Target, a PIN domain-containing protein from Methanobacteriaceae: MIFIDASFIIALVLEKDEFHEKAVKLLSNIMTEDKIITMPMVVETINLIGSCNGGKVGVKIYEYIKDNYTIINYDKLLDESIIHFLKYDGTLSLADSTAVNVMKNQGISEIYSFDSDFDKVDGIIRVH

Starting nanobody, numbered sequentially along the chain: QVQLVESGGGLVQAGGSLRLSCTASGRTDDVDLMAWFRQAPGKEREFLATVYLESGRAYYMDSVKGRFTISRDKGKNTVYLQMDSLKPEDTAVYYCTAYNILKITEFYWGQGTQVTVSS

Here is the predicted structure of the unmutated complex.
């Protein structure tokens, strides 16, 4: 199991993204893995894409995520994740904190991300 | 639903060249990329290069960059791998793949073609 961040998804599916080549080169690493993302991170990803690239692109990325990823969502997710948000003094978003929460609870050590903010999190390896 | 047929493998001396080809057929409407992988005995499958069929834009792994060239025949769903300056370490079964960047769980694979590089 691996965790996939919004920045990696954006880089993979948008050919014009500055990290597109890096994401395509990592495709073979992820193709056979269970790919995990949290619902709050999906929401944040789609909001960002929609505001920058328009609603049609946002919907395509949403459908891509549904088709290729395991989306984690449960009632206590934010309550559990808030401790990570506090620990890093809000320098990780609450959505990013849900990634940290799920990774620690499920023993996932690798996050595919072009966001260096994850480098501060103990026990997590950022693949980029 | 997508069938891939590789050809062009064989035996070649170190420093030599080979050109592999692969044609995709069947339900190719959603195929936007084709790629080459290889697998040496006892090793994991290794991604080498990929190309967008429409634009011809290609990406290479560092292990083959400068020695191998991927290209496509636009409109024929055919890709080529030109392999130059071959080394014994390049000995492997070479696999063609076809995929869509938005459907990364639906890679299609050929049967493979053997490349053997003798010293």
């Amino acid at each position: 199991m691996i965790f996939i961040d919004a920045s990696f998804i954006i880089a993979l599916v948008l050919e014009k993204d500055e990290f597109h080549e890096k994401a395509v080169k990592l495709l073979s690493n992820i193709m056979t893995e269970d790919k995990i993302i949290t619902m709050p991170m999906v929401v944040e990803t789609i909001n960002l894409i929609g505001s920058c690239n328009g609603g049609k692109v946002g919907v395509k990325i949403y459908e891509y995520i549904k088709d290729n990823y395991t989306i984690i969502n449960y009632d206590k997710l934010l309550d559990e994740s808030i401790i990570h948000f506090l620990k890093y003094d809000g320098t990780l978003s609450l959505a990013d904190s849900t990634a940290v929460n799920v990774m620690k609870n499920q023993g996932i050590s690798e996050i595919y991300s072009f966001d260096s903010d994850f480098d501060k999190v103990d026990g997590i390896i950022r693949v980029h | 639903q997508v069938q891939l047929v590789e050809s062009g493998g064989g035996l070649v001396q170190a420093g030599g060249s080979l050109r592999l080809s692969c044609t995709a057929s069947g339900r190719t409407d959603d195929v936007d990329l084709m790629a080459w992988f290889r697998q040496a005995p006892g090793k994991e499958r290794e991604f080498l290069a990929t190309v967008y069929l429409e634009s011809g834009r290609a990406y290479y792994m560092d292990s083959v960059k400068g020695r191998f060239t991927i290209s496509r025949d636009k409109g024929k769903n055919t890709v080529y791998l030109q392999m130059d300056s071959l080394k014994p370490e390049d000995t492997a079964v070479y696999y063609c793949t076809a995929y869509n960047i938005l459907k990364i769980t639906e890679f299609y694979w050929g049967q493979g073609t053997q490349v053997t590089v003798s010293s």

All structures and binding changes described here are computational predictions, not experimental observations.

## Variant 1: positions 102 and 105

The first variant carried proline in place of Leu102 and glycine in place of Thr105, both in the nanobody's CDR3. Leu102 had rested against target Val13 and Tyr64 and made a backbone hydrogen bond to target Asn68, which Thr105 only grazed. Predicted binding was far weaker, and no reliable complex emerged. Proline may have distorted the loop, or glycine may have loosened it.

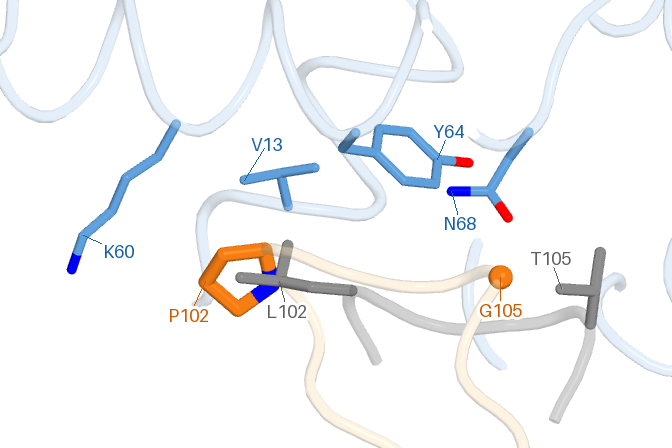
Proline in place of Leu102 and glycine in place of Thr105 near target Val13, Lys60, Tyr64 and Asn68, with old side chains gray, new ones orange and target residues blue. The close-ups each come from a single predicted structure, whose polar contacts are dashed; some don't hold up in repeat predictions, and the text doesn't count them.

## Variant 2: position 101

Phenylalanine was introduced in place of Ile101, a CDR3 residue that contacted target Leu12. The variant was predicted to bind much more weakly than the starting design, and its position on the target was uncertain. Both side chains are hydrophobic, so the size and flat shape of the ring were the likelier problem.

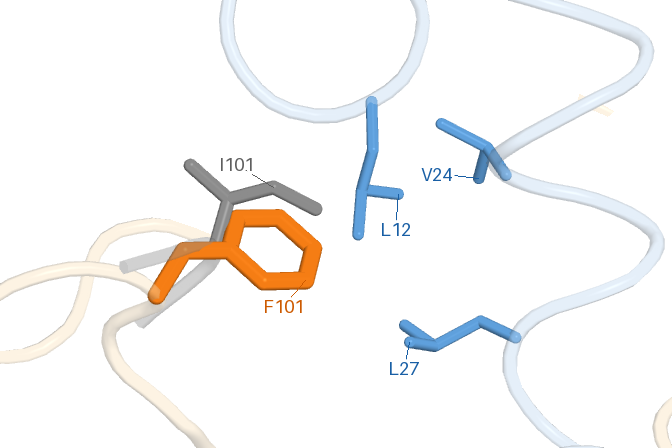
Phenylalanine in place of Ile101, overlaid on the earlier pose, with target Leu12, Val24 and Leu27.

## Variant 3: positions 59 and 103

This variant combined asparagine in place of Tyr59 (CDR2) with arginine in place of Lys103 (CDR3). The tyrosine had lain against target His20 and Glu21, while the lysine scarcely reached target Asn68. Predicted affinity fell sharply, with no dependable binding mode. A short, polar asparagine may have covered too little of the target helix, although the mutations were not tested separately.

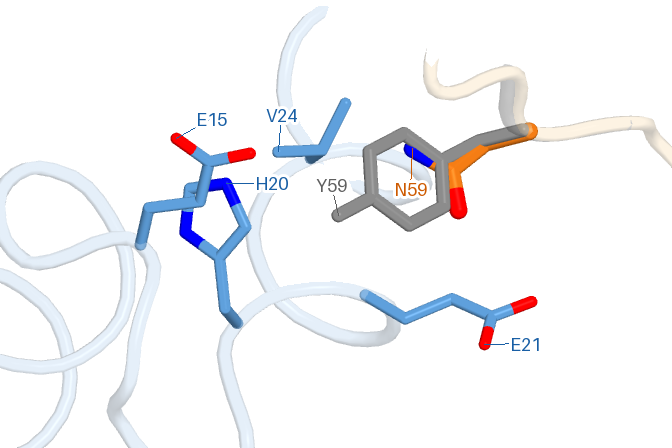
Asparagine in place of Tyr59, overlaid on the earlier pose, with target Glu15, His20, Glu21 and Val24.

## Variant 4: position 107

In CDR3, proline was put in place of Phe107, whose ring met target Met31. The mutation was predicted to diminish binding greatly, and the complex could not be modelled with confidence. Aromatic rings pair well with methionine, and proline probably gave up that contact while also constraining the backbone.

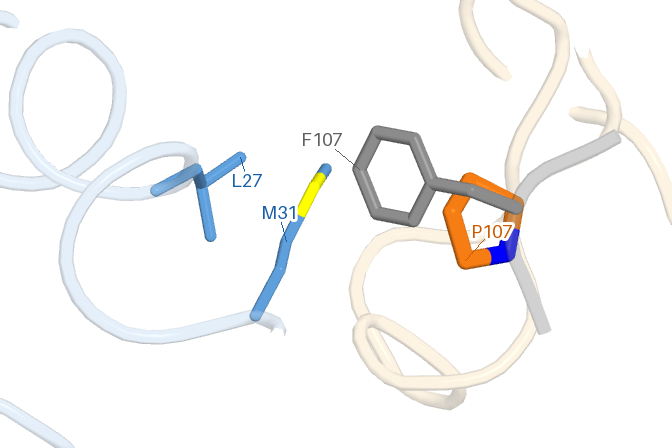
Proline in place of Phe107, with target Leu27 and Met31.

## Variant 5: positions 50 and 102

Asparagine in place of Thr50 (CDR2) was paired with serine in place of Leu102. Thr50 had only brushed target Val24, whereas Leu102 supplied nonpolar contact with target Val13 and Tyr64. The pair ranked far worse than the starting design and gave no credible pose. Serine seemed too small and polar for that patch, but the asparagine could also have contributed.

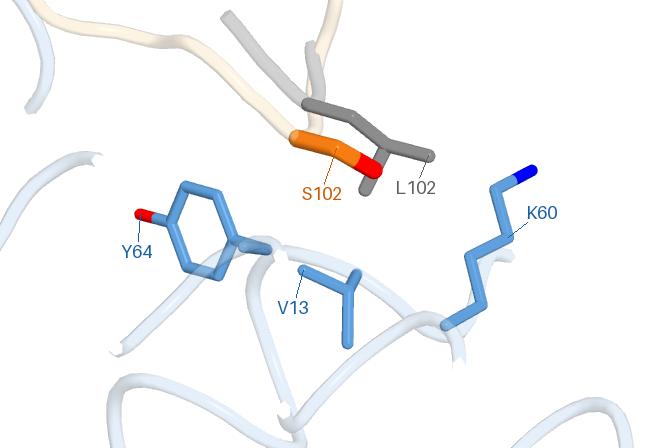
Serine in place of Leu102, with target Val13, Lys60 and Tyr64.

## Variant 6: positions 52 and 55

Two CDR2 mutations were made: lysine in place of Tyr52 and asparagine in place of Ser55. Tyr52 had leaned on target Glu15 and hydrogen-bonded to target His20; Ser55 had hardly touched Glu15. Predicted binding was much weaker, and the nanobody's placement was unreliable. Any attraction between lysine and Glu15 apparently did not make up for losing the tyrosine, the serine or both.

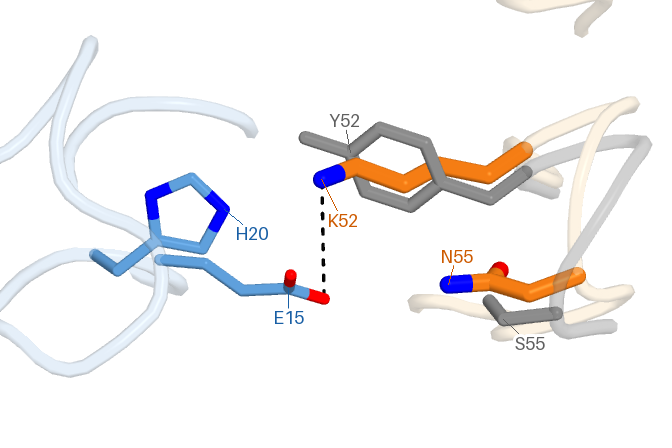
Lysine in place of Tyr52 and asparagine in place of Ser55, with target Glu15 and His20.

## Variant 7: position 102

Proline in place of Leu102 was next tested alone, at the residue contacting target Val13, Tyr64 and Asn68. Predicted affinity dropped steeply, again without a trustworthy complex. Proline was thus sufficient for a loss like that of variant 1. Its ring offers little reach and restricts the main chain, plausibly disturbing both the packing and the backbone hydrogen bond.

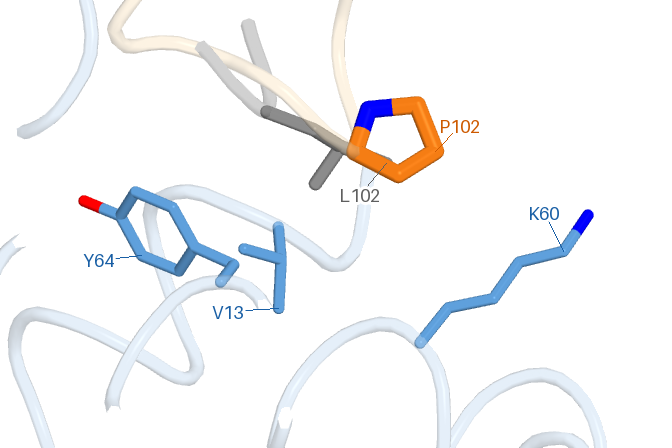
Proline in place of Leu102, with target Val13, Lys60 and Tyr64.

## Variant 8: positions 52 and 107

This variant had phenylalanine in place of Tyr52, the partner of target Glu15 and His20, and isoleucine in place of Phe107, the partner of target Met31. It was predicted to bind far more weakly, and no pose was well supported. One mutation removed a hydroxyl capable of hydrogen bonding and the other removed an aromatic face; either could have been responsible.

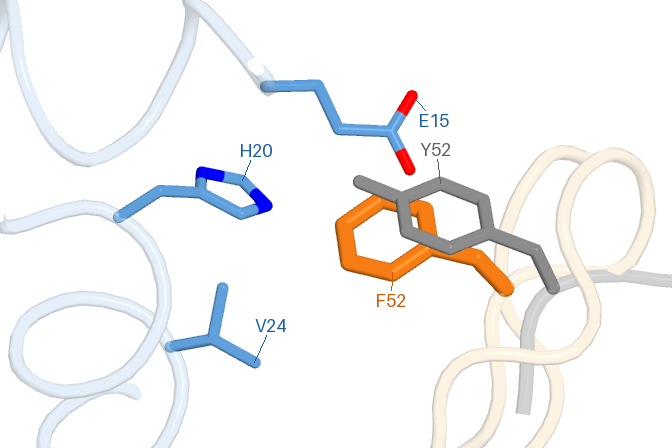
Phenylalanine in place of Tyr52, with target Glu15, His20 and Val24.

## Variant 9: positions 52 and 101

Leucine in place of Tyr52 accompanied glutamate in place of Ile101. The original residues had engaged target Glu15 and His20, and target Leu12, respectively. Together the mutations were predicted to diminish binding severely, leaving the interface undefined. Leucine's side chain cannot hydrogen-bond to histidine, and a carboxylate is costly to bury among nonpolar residues, so both were plausible causes.

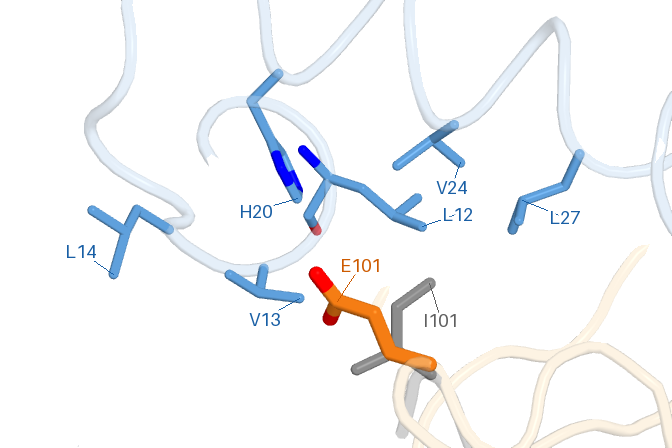
Glutamate in place of Ile101, with target Leu12, Val13, Leu14, His20, Val24 and Leu27.

## Variant 10: positions 102 and 103

Methionine in place of Leu102 was combined with arginine in place of Lys103. The leucine had contacted target Val13, Tyr64 and Asn68, and the lysine had lain at the fringe of Asn68. This variant was predicted to bind more tightly than the starting design and became the current lead.

Met102 kept the packing and the backbone hydrogen bond, and also reached target Lys60, while Arg103 remained peripheral. A longer, flexible nonpolar chain may have filled the site better, although methionine's contribution was not isolated. Arginine's presence here also pointed to Asn59 as the likelier liability in variant 3.

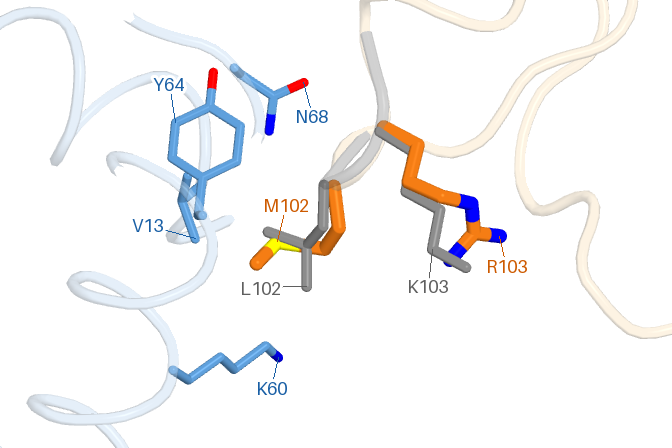
Methionine in place of Leu102 and arginine in place of Lys103, with target Val13, Lys60, Tyr64 and Asn68.

## Variant 11: position 107

Proline in place of Phe107 was tried in the current lead, where the ring touched target Leu27 as well as Met31. Predicted binding was far weaker, with no convincing arrangement of the two proteins. As in variant 4, lost nonpolar surface and a constrained backbone were both possible explanations.

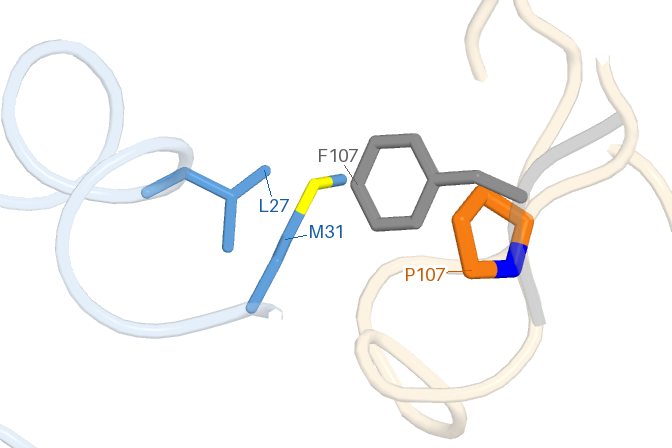
Proline in place of Phe107 in the current lead, with target Leu27 and Met31.

## Variant 12: positions 52 and 103

The mutations were methionine in place of Tyr52, which contacted target Glu15 and His20, and tyrosine in place of Arg103, which skimmed target Asn68. The variant ranked far worse than the current lead and could not be placed reliably. Every replacement of Tyr52 had now accompanied a large predicted loss, suggesting a need for its hydroxyl-bearing ring, though each came with a second mutation.

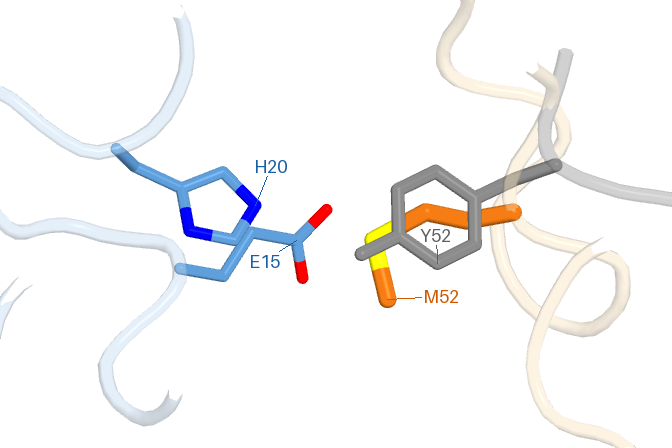
Methionine in place of Tyr52, with target Glu15 and His20.

## Variant 13: positions 57 and 99

Glycine was introduced in place of Arg57 (CDR2) and aspartate in place of Tyr99 (CDR3). Arg57 had formed a salt bridge with target Glu15 in the starting design but had no stable partner in the current lead; Tyr99 lay against target Leu27. Predicted affinity fell markedly, and the binding mode was unresolved. A charge beside Leu27 was probably unfavorable, and glycine may also have made CDR2 too flexible.

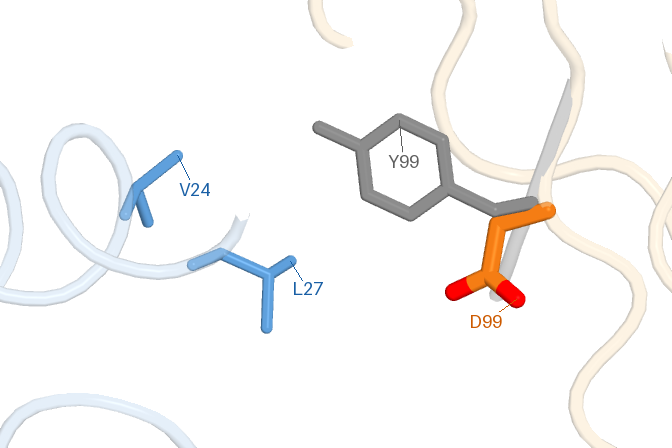
Aspartate in place of Tyr99, overlaid on the earlier pose, with target Val24 and Leu27.

## Variant 14: positions 99 and 103

Phenylalanine in place of Tyr99, next to target Leu27, was paired with valine in place of Arg103, at the edge of target Asn68. The variant was predicted to bind more weakly than the current lead. Both new residues kept their predecessors' contacts, and nanobody Arg57 regained its salt bridge to target Glu15. However, nanobody Phe47 lost target Ser28, and nanobody Ile104 lost target Leu12. The interface may have shifted, but the local contacts did not explain why.

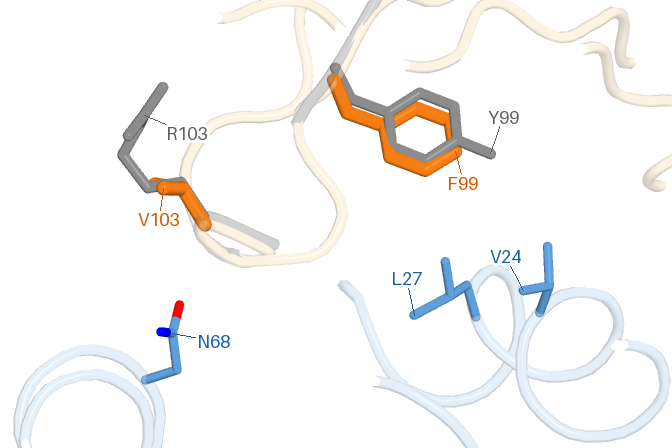
Phenylalanine in place of Tyr99 and valine in place of Arg103, with target Val24, Leu27 and Asn68.

## Variant 15: position 104

Valine was put in place of Ile104, a CDR3 residue that touched target Leu12, Leu27, Lys35, Tyr64 and Asn68 and hydrogen-bonded to Asn68 through its backbone. Predicted affinity fell. Val104 retained the hydrogen bond but packed only against Leu27, and a new hydrogen bond from nanobody Thr105 to Asn68 did not compensate. One carbon shorter than isoleucine, valine probably left the pocket underfilled.

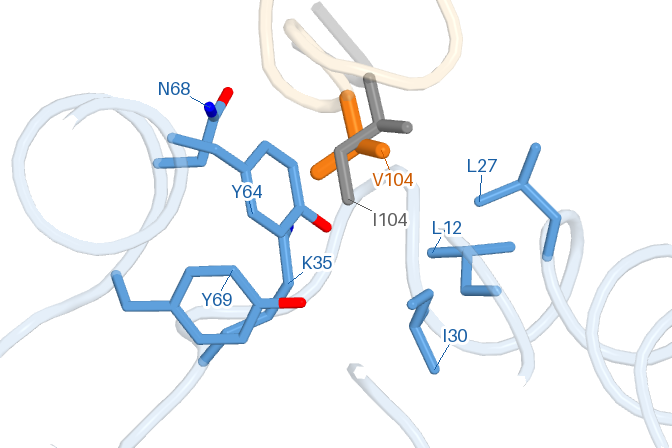
Valine in place of Ile104, with target Leu12, Leu27, Ile30, Lys35, Tyr64, Asn68 and Tyr69.

## Variant 16: position 105

This variant carried asparagine in place of Thr105, which had made only glancing contact with target Asn68. The mutation was predicted to boost binding, and the variant became the current lead, retaining Met102 and Arg103. Asn105 formed hydrogen bonds to target Lys35 and the backbone of Asn68, while neighboring Ile104 gained contact with target Tyr69. An amide reaches farther than threonine's hydroxyl and has separate donor and acceptor groups, which likely suited this polar rim.

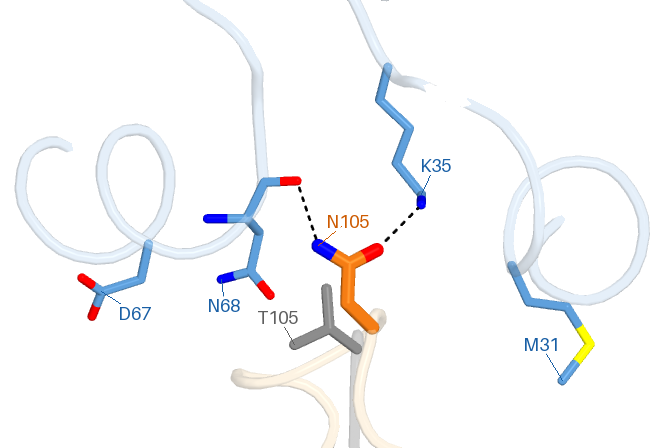
Asparagine in place of Thr105, with target Met31, Lys35, Asp67 and Asn68.

## Variant 17: position 50

Tyrosine was introduced in place of Thr50, which lay just within reach of target Val24. Predicted binding was much weaker than for the current lead. Tyr50 did pack against Val24, and nanobody Arg57 touched target Glu15, but the nanobody's Phe37, Phe47 and Tyr59 lost contact with the target's Met31, Ser28 and His20, respectively. The bulky ring seemed to gain its contact by wedging the surrounding surfaces apart.

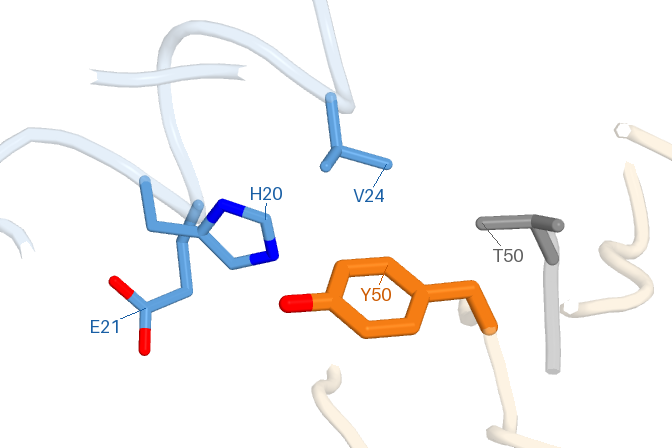
Tyrosine in place of Thr50, with target His20, Glu21 and Val24.

## Variant 18: positions 59 and 103

Leucine in place of Tyr59 was combined with lysine in place of Arg103. Tyr59 had covered target His20, Glu21 and Val24, while Arg103 had minimal contact with target Asn68. Predicted affinity was essentially unchanged, and the current lead was kept.

Leu59 held Glu21 and Val24 but not His20, and Lys103 stayed peripheral. Elsewhere, nanobody Arg57 formed a salt bridge with Glu21, and nanobody Tyr99 lost target Leu27, changes that may have offset each other. Taken with variant 3, this suggested that nonpolar bulk mattered more than aromaticity at position 59.

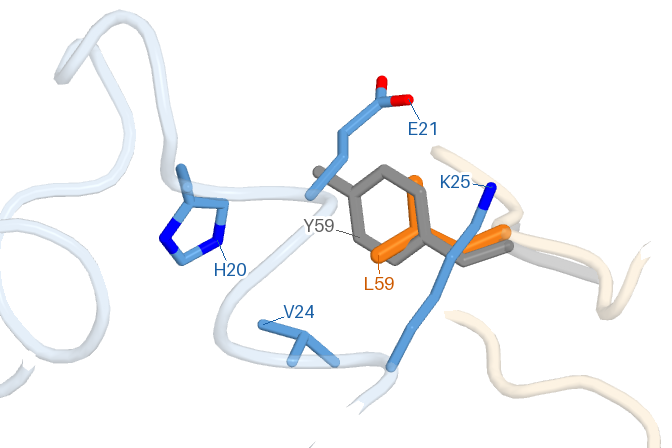
Leucine in place of Tyr59, with target His20, Glu21, Val24 and Lys25.

## Final design and target preferences

The best design overall was variant 16, with methionine in place of Leu102, arginine in place of Lys103 and asparagine in place of Thr105. It was predicted to bind far more tightly than the starting nanobody, and its interface was modelled with moderate confidence.

Final nanobody sequence: QVQLVESGGGLVQAGGSLRLSCTASGRTDDVDLMAWFRQAPGKEREFLATVYLESGRAYYMDSVKGRFTISRDKGKNTVYLQMDSLKPEDTAVYYCTAYNIMRINEFYWGQGTQVTVSS

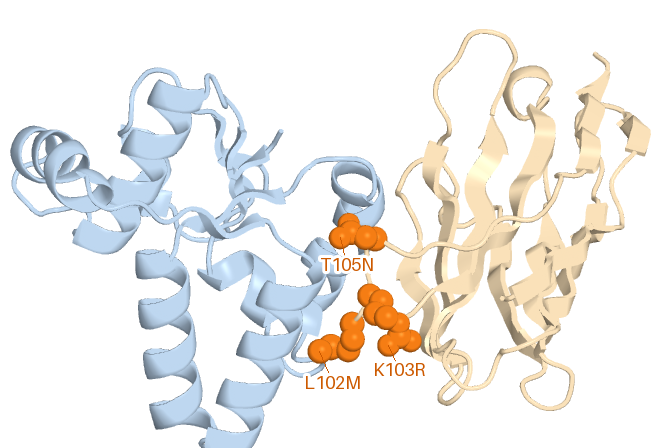
The final complex, with the target pale blue, the nanobody pale orange and side chains that differ from the start shown as orange spheres.

The predictions favored a closely fitted, nonpolar CDR3 with a polar edge. Its core was Ile101 against target Leu12, a long hydrophobic residue at 102 against target Val13, Lys60 and Tyr64, and Ile104 reaching target Leu12, Leu27 and Tyr69. Target Asn68 anchored the backbone at 102 and 104, and an amide at 105 linked it with target Lys35. The aromatic Tyr99 and Phe107 covered target Leu27 and Met31, while peripheral position 103 appeared to accept lysine or arginine.

In CDR2, the predictions supported keeping Tyr52 for target Glu15 and His20, and tyrosine or leucine at 59 for target Glu21 and Val24. Framework residues Phe37, Phe47, Tyr60, Met61 and Trp109 met target Lys25, Ser28 and Met31 but were never varied.

The clearest changes to avoid, each predicted to weaken binding on its own, were proline at 102 or 107, a bulky ring at 50 or 101, and shortening Ile104 to valine. Paired mutations also argued, less firmly, against acidic residues at 99 or 101 and small polar ones at 59 or 102.